# A nanobody against a halobacterial PRC-barrel protein

A lone tryptophan, in a loop just beyond a short helix, marks this site on a PRC-barrel domain-containing protein from Halobacteria. The helix presents two isoleucines and a leucine among threonines and lysines.

Target sequence: MRLSDKDEGKHVVNKAGKKIGMVSRVEGNHAYVDPDPGITDTIKSKLGWGDADEDTYPVDESDIESMDDDEIKLNR

Starting nanobody (VHH): EVQLVESGGGLVQPGRSLTLSCAASGFDVEDYIMGWYRQAPGKQRELVAAIFEIVTMYADSVKGRFTISRDNAKNSIYLQMNSLRPEDTALYYCAAVAEDSDIMYWGQGTQVTVSS

Predicted starting complex, target first:
């Protein structure tokens, strides 16, 4: 499975099909993903973390189960 | 009967590394919001790192030094702690909560002591 800059802007979904983010940039074998705000808000609200900063989480090509024109599906 | 069991704590010198483990039972770690908290003597408990889906988040005081990870096959989460400092001395707790629940589960904690 090969990543390129043409994959920027694709939605990222987990194995269950839940939207977890969008590809912001591809560098080498990694896709940097802007997480869905619902996920980061859920972490902050459930764990009580008002001041923590979130980071772009890189997704390695090995984490990808499949891709189509609009979506990257993770194997987890 | 949800259980969380931490391990890997100990006494180490500043600048060294430790890996904490948290083995979970009664639920799948991939379905839960998971975190590591710590509490130093005389301080309030603080969230150190969290993981949910592909998102990891860190307290500023540990960013770049600590890494949270998840192994779904072993139903465990880990905290890799590098470049340890005396102020990292604390009792470290694993915690878990489902997205659709307010019930938070806690382990008993594992002690990390960083002293020269």
């Amino acid at each position: 499975m090969r990543l390129s800059d043409k994959d920027e802007g694709k939605h990222v979904v987990n194995k269950a099909g839940k939207k977890i983010g969008m590809v912001s940039r591809v560098e080498g074998n990694h896709a940097y993903v802007d997480p869905d705000p619902g996920i980061t808000d859920t972490i902050k609200s459930k764990l009580g973390w008002g001041d923590a900063d979130e980071d772009t989480y890189p997704v390695d090509e090995s984490d990808i189960e499949s891709m189509d024109d609009d979506e990257i599906k993770l194997n987890r | 009967e949800v259980q969380l069991v931490e391990s890997g704590g100990g006494l180490v010198q500043p600048g060294r590394s430790l890996t904490l483990s948290c083995a979970a039972s009664g639920f799948d770690v991939e379905d839960y919001i998971m975190g590591w908290y710590r509490q130093a003597p005389g301080k309030q408990r603080e969230l150190v790192a969290a993981i949910f889906e592909i998102v990891t988040m860190y307290a500023d005081s540990v960013k770049g030094r600590f890494t949270i990870s998840r192994d779904n096959a072993k139903n465990s989460i880990y905290l890799q702690m590098n470049s340890l400092r005396p102020e990292d001395t604390a009792l470290y707790y694993c915690a878990a909560v489902a997205e659709d629940s307010d019930i938070m589960y806690w382990g008993q904690g594992t002690q990390v002591t960083v002293s020269s």

All structures and binding effects described here are computed predictions, and none is measured. Numbering is sequential along each chain, not by an antibody scheme.

Initially, the binder's CDR1 and CDR2 cover the target helix from Ile39 to Leu47, CDR2 and the framework meet target Trp49, and CDR3 gathers around target Lys46. Each mutant carries one or two swaps made in the parent, the best binder so far.

1. Combining p.Phe52Trp and p.Ala59Tyr in CDR2 gives a mutant level with the parent by the score. The larger ring at 52 keeps target Thr42 and Ile43 and adds Ile39, but binder Glu53 loses Ile39 and binder Ile33 loses Thr42, suggesting that packing is merely redistributed. Position 59 only grazes target Trp49 either way. Neither swap is kept.

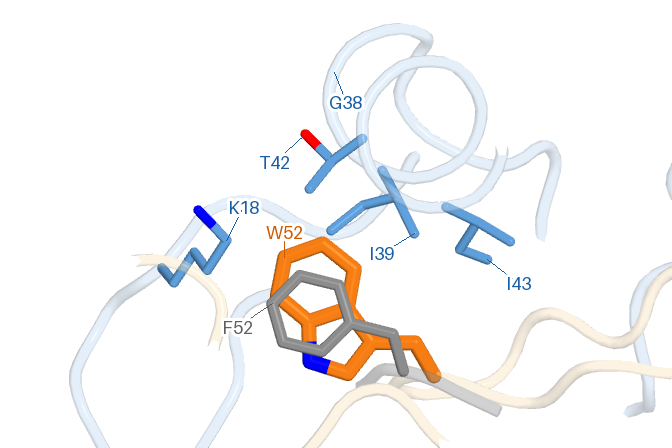
The p.Phe52Trp swap, old side chain gray and new orange, with target residues including Ile39, Thr42 and Ile43 in blue. The close-ups each come from a single predicted structure, whose polar contacts are dashed; the discussion ignores those that don't recur across predictions.

2. With p.Ile33Val and p.Met34Val in CDR1, the mutant is superior by the score and becomes the parent. Binder Val33, one carbon smaller, releases target Thr42 but holds Ile43, Lys46 and Leu47, while position 34 stays marginal to the interface. Elsewhere, binder Ile54 loses target Val33, and binder Arg70 is no longer near target Arg76. Reduced charge repulsion may help, but neither swap can be credited alone.

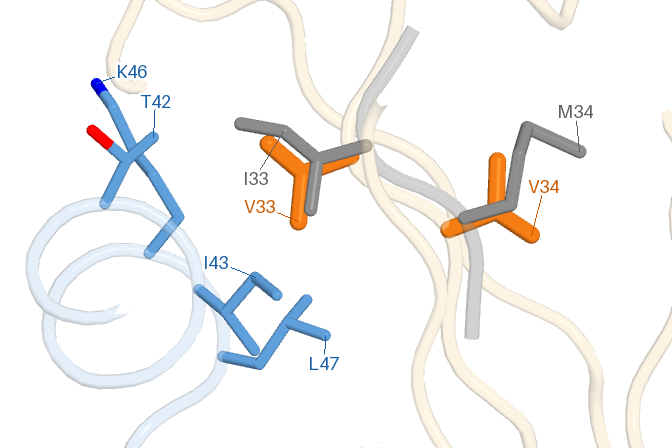
The p.Ile33Val and p.Met34Val swaps with target Thr42, Ile43, Lys46 and Leu47.

3. The CDR3 swap p.Ser101Arg leaves the score about the same and is not retained. Both residues hydrogen-bond to target Lys46 through their backbone, which probably explains the indifference to the side chain. Binder Arg70 again approaches target Arg76, without evident cost.

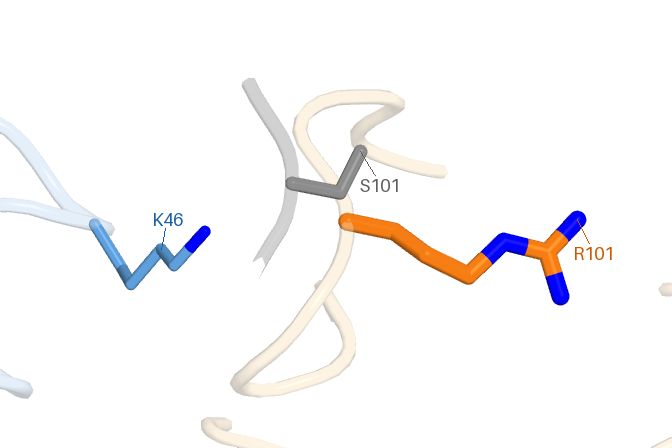
The p.Ser101Arg swap beside target Lys46.

4. In CDR2, p.Phe52Tyr is comparable by the score, so the parent stands. The ring still rests on target Ile39, Thr42 and Ile43 and gains a hydrogen bond to Lys18. That bond may only repay the cost of taking its partners out of water.

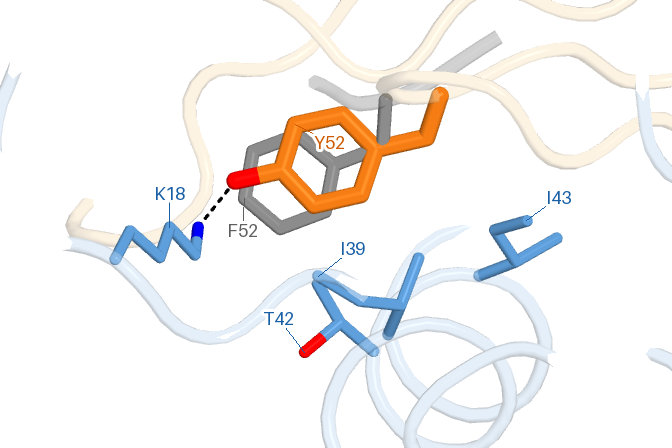
The p.Phe52Tyr swap with target Lys18, Ile39, Thr42 and Ile43.

5. The CDR2 mutant p.Thr56Pro is superior by the score and is carried forward. Proline lies against target Tyr57, as threonine does. Nearby, binder Ile54 trades target Tyr57 and Leu74 for Arg76, and binder Glu53 leaves target Ile20. Because its ring restricts the backbone, proline may hold the loop in a favorable shape.

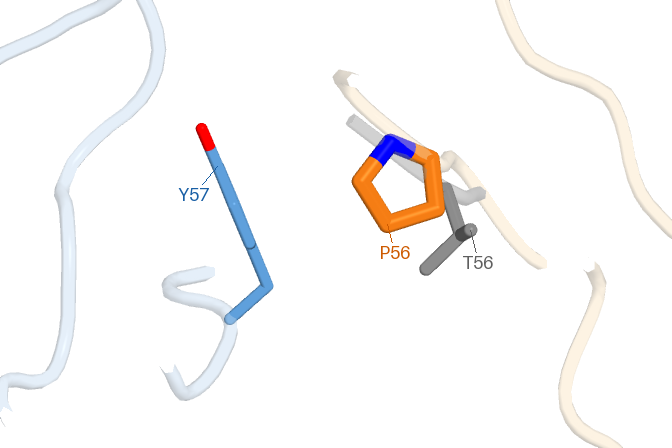
The p.Thr56Pro swap beside target Tyr57.

6. Together, p.Val33Ile in CDR1 and p.Ile54Leu in CDR2 make little difference to the score, and both are dropped. Isoleucine regains target Thr42, and leucine keeps the existing contacts with target Ile20 and Arg76. The extra reach to Thr42 appears dispensable.

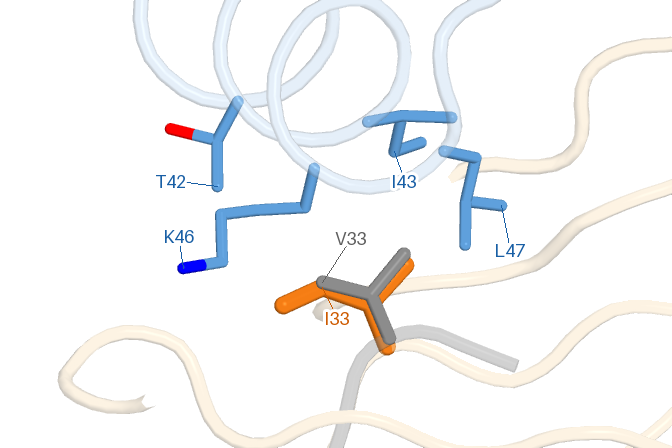
The p.Val33Ile swap with target Thr42, Ile43, Lys46 and Leu47.

7. The CDR2 pair p.Ala50Trp and p.Phe52Arg is far inferior by the score and is discarded. In the parent, Ala50 fits against target Trp49 and Phe52 covers the helix. The mutant cannot be placed reliably, so its contacts are unknown. Crowding at 50 and a charge on nonpolar surface at 52 are both plausible causes.

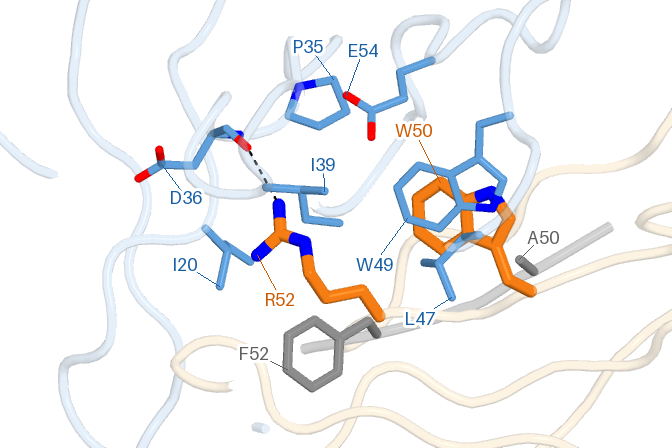
The p.Ala50Trp and p.Phe52Arg swaps with target residues including Ile39, Leu47 and Trp49.

8. With p.Pro56Leu in CDR2, the mutant is inferior by the score, and proline stays. Leucine keeps target Tyr57 and adds both packing and a backbone-to-backbone hydrogen bond with Asp55. However, as neighboring contacts rearrange, binder Glu53 loses its salt bridge to target Lys18 and binder Ile54 leaves target Arg76. This again suggests that loop shape matters more here than added contact.

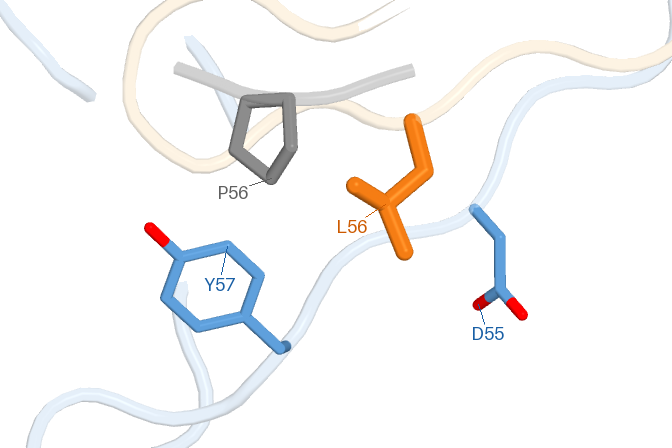
The p.Pro56Leu swap with target Asp55 and Tyr57.

9. The CDR3 swap p.Glu99Ala is neutral by the score and is not adopted. The hydrogen bond to target Lys46 comes from the backbone and survives, so the carboxylate seems to contribute little.

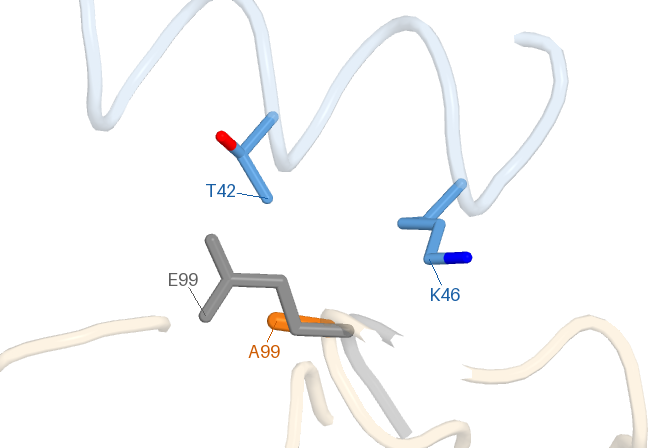
The p.Glu99Ala swap with target Thr42 and Lys46.

10. Pairing p.Ile51Tyr with p.Phe52Ser in CDR2 proves inferior by the score, leaving the parent in place. Phenylalanine spans target Ile39, Thr42 and Ile43, whereas serine reaches only Ile43. Position 51 hardly meets the target in either form. Lost cover over the helix is a likely cause, though the tyrosine may share responsibility.

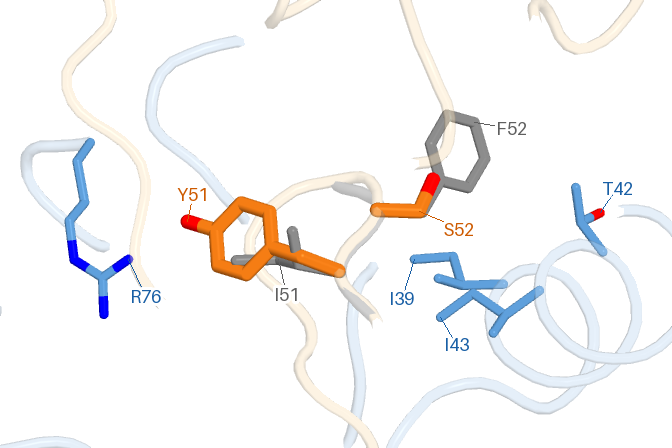
The p.Ile51Tyr and p.Phe52Ser swaps with target Ile39, Thr42, Ile43 and Arg76.

11. A mutant bearing p.Gly35Val in CDR1 and p.Asp102Lys in CDR3 roughly ties with the parent and does not replace it. Valine gains packing against target Leu47, but binder Tyr37 loses its hydrogen bond to that residue's backbone, and binder Met104 loses its packing there. The charge reversal removes a salt bridge to target Lys46, which gains a bond to the backbone of binder Ala98. Gains and losses may cancel.

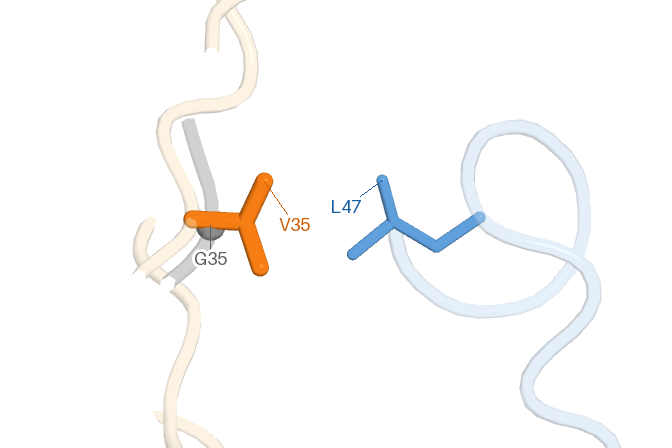
The p.Gly35Val swap beside target Leu47.

12. The CDR2 swaps p.Val55Phe and p.Met57Ser yield a mutant greatly inferior by the score, and neither is kept. Phenylalanine extends beyond valine's partners, target Ile39 and Tyr57, to Ile20 and the stretch from Val33 to Pro35. Serine retains only target Trp49, giving up methionine's contacts with Thr40, Ile43, Lys44, Ala52 and Glu54. Binder Ala50 also loses Trp49. An underfilled hollow at 57, displacement by the new ring, or both could be responsible.

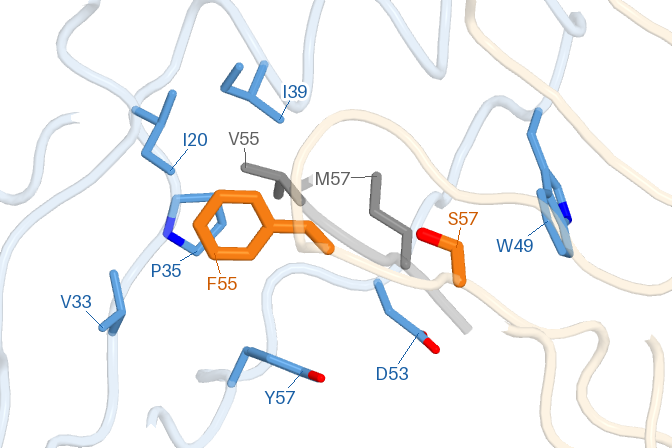
The p.Val55Phe and p.Met57Ser swaps with target residues including Ile20, Pro35, Ile39, Trp49 and Tyr57.

13. After p.Gly35Thr in CDR1 the score is essentially unchanged, and the parent remains. Like valine, threonine meets target Leu47 at the expense of binder Tyr37 and Met104, and binder Val33 also loses target Ile43. New links may compensate: binder Lys63 forms a salt bridge with target Asp53, and the backbone of binder Ala98 bonds to target Lys46.

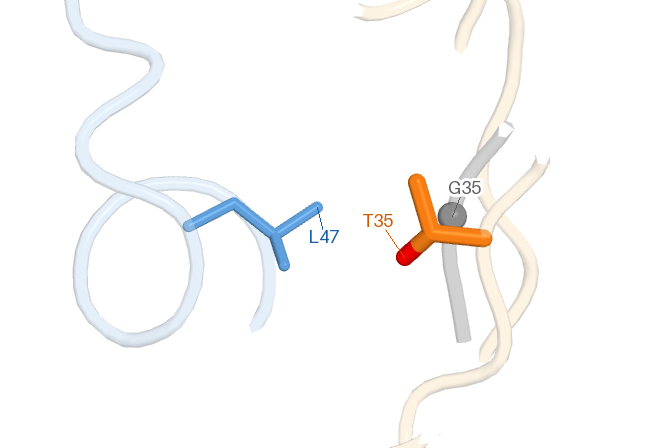
The p.Gly35Thr swap beside target Leu47.

14. In CDR1, p.Val34Phe with p.Gly35Leu is inferior by a wide margin on the score and is set aside. Leu35 reaches target Leu47, but Phe34 makes no stable target contact, and binder Val33 loses target Ile43, Lys46 and Leu47. The combined bulk probably lifts CDR1 off the helix.

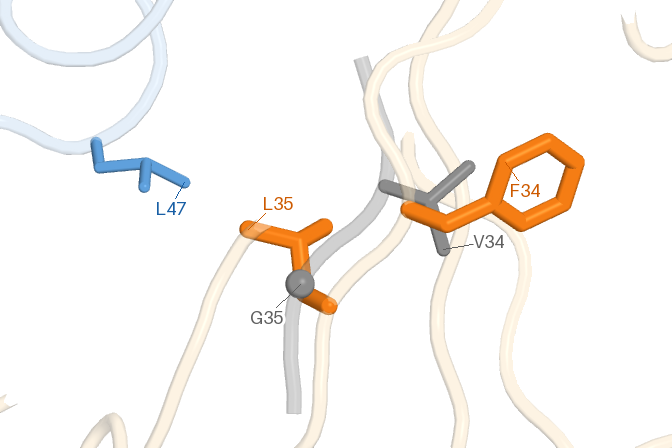
The p.Val34Phe and p.Gly35Leu swaps with target Leu47.

15. The CDR2 pair p.Ile54Thr and p.Met57Ile is superior by the score and supplies the new parent. Threonine largely withdraws from target Ile20 and Arg76. Isoleucine keeps target Thr40, Ile43, Lys44, Trp49 and Glu54, losing only Ala52. Binder Lys63 exchanges a salt bridge with target Asp55 for a hydrogen bond to the backbone of target Asp53. The branched, less flexible isoleucine may be cheaper to immobilize than methionine, but its effect is not isolated.

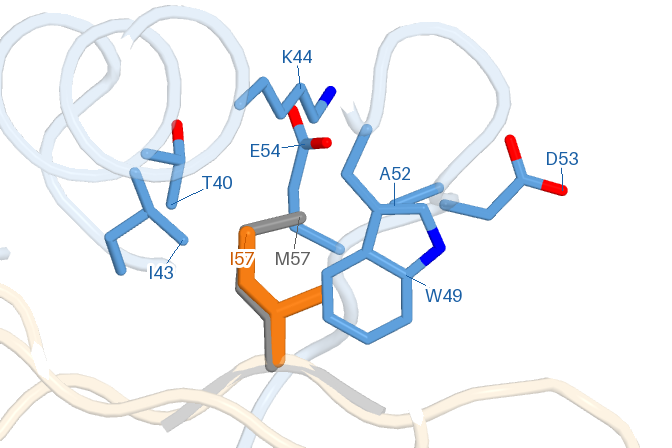
The p.Met57Ile swap with target residues including Thr40, Ile43, Lys44, Trp49 and Glu54.

16. With p.Tyr58Met in CDR2, the mutant is superior by the score and takes over as parent. Either side chain only brushes target Trp49 and Asp53, so the contacts do not explain the gain.

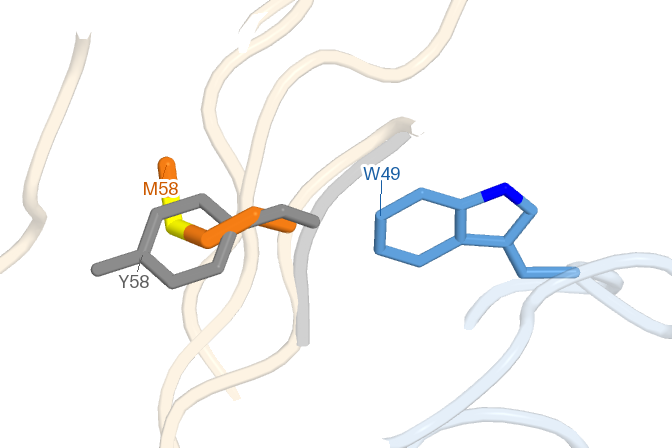
The p.Tyr58Met swap with target Trp49.

17. Combining p.Phe52Ser and p.Thr54Asn in CDR2 is inferior by the score, so the parent holds. Asparagine settles against target Arg76 and hydrogen-bonds to its backbone, while serine again gives up target Ile39 and Thr42. Two inferior mutants sharing Ser52 point toward the missing ring, although neither tests it alone.

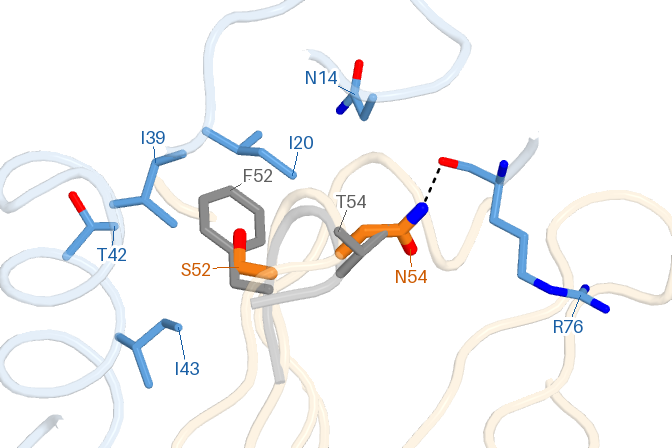
The p.Phe52Ser and p.Thr54Asn swaps with target residues including Ile39, Thr42, Ile43 and Arg76.

18. The CDR1 swap p.Val33Gly is far inferior by the score and is rejected. Valine sits against target Ile43, Lys46 and Leu47, and with glycine no dependable model of the complex emerges. Removing the side chain presumably leaves a gap on the helix and may also loosen the loop.

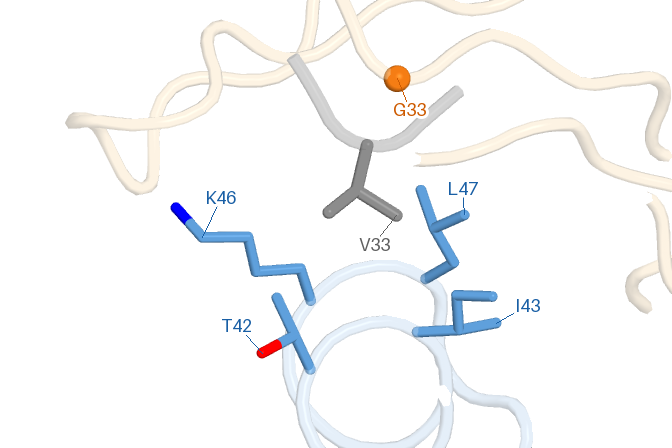
The p.Val33Gly swap with target Thr42, Ile43, Lys46 and Leu47.

The best design overall is mutant 16, carrying p.Ile33Val, p.Met34Val, p.Ile54Thr, p.Thr56Pro, p.Met57Ile and p.Tyr58Met. It is far superior to the start by the score, and its interface is predicted with confidence.

Final sequence: EVQLVESGGGLVQPGRSLTLSCAASGFDVEDYVVGWYRQAPGKQRELVAAIFETVPIMADSVKGRFTISRDNAKNSIYLQMNSLRPEDTALYYCAAVAEDSDIMYWGQGTQVTVSS

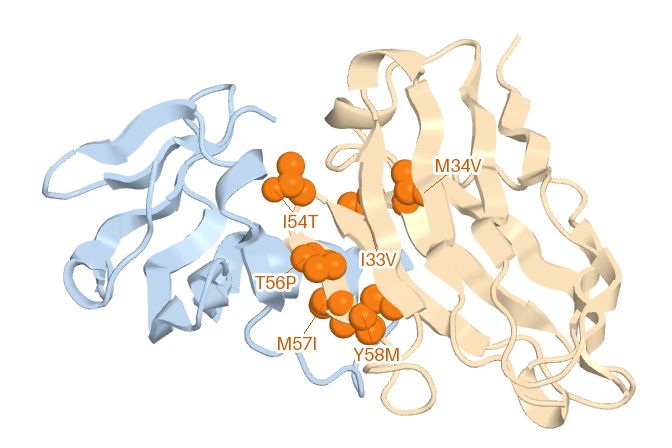
The whole final complex, target pale blue and binder pale orange, with side chains that differ from the start as orange spheres.

The predictions favor closely fitted nonpolar cover over the target's helix and Trp49. On the binder, that means a branched aliphatic residue at 33, an aromatic ring at 52, and a substantial hydrophobic residue such as isoleucine at 57, with Ala50 and Val55 retained. Proline at 56, against target Tyr57, and methionine at 58 are each favored as single swaps. Target Lys46 is met largely by the CDR3 backbone, and the side chains at binder positions 99, 101 and 102 tolerate the changes tried. The predictions disfavor glycine at 33 and leucine at 56. On the less direct evidence of paired swaps, they also argue against serine or arginine at 52, serine at 57, and large side chains at 34, 35, 50 and 55.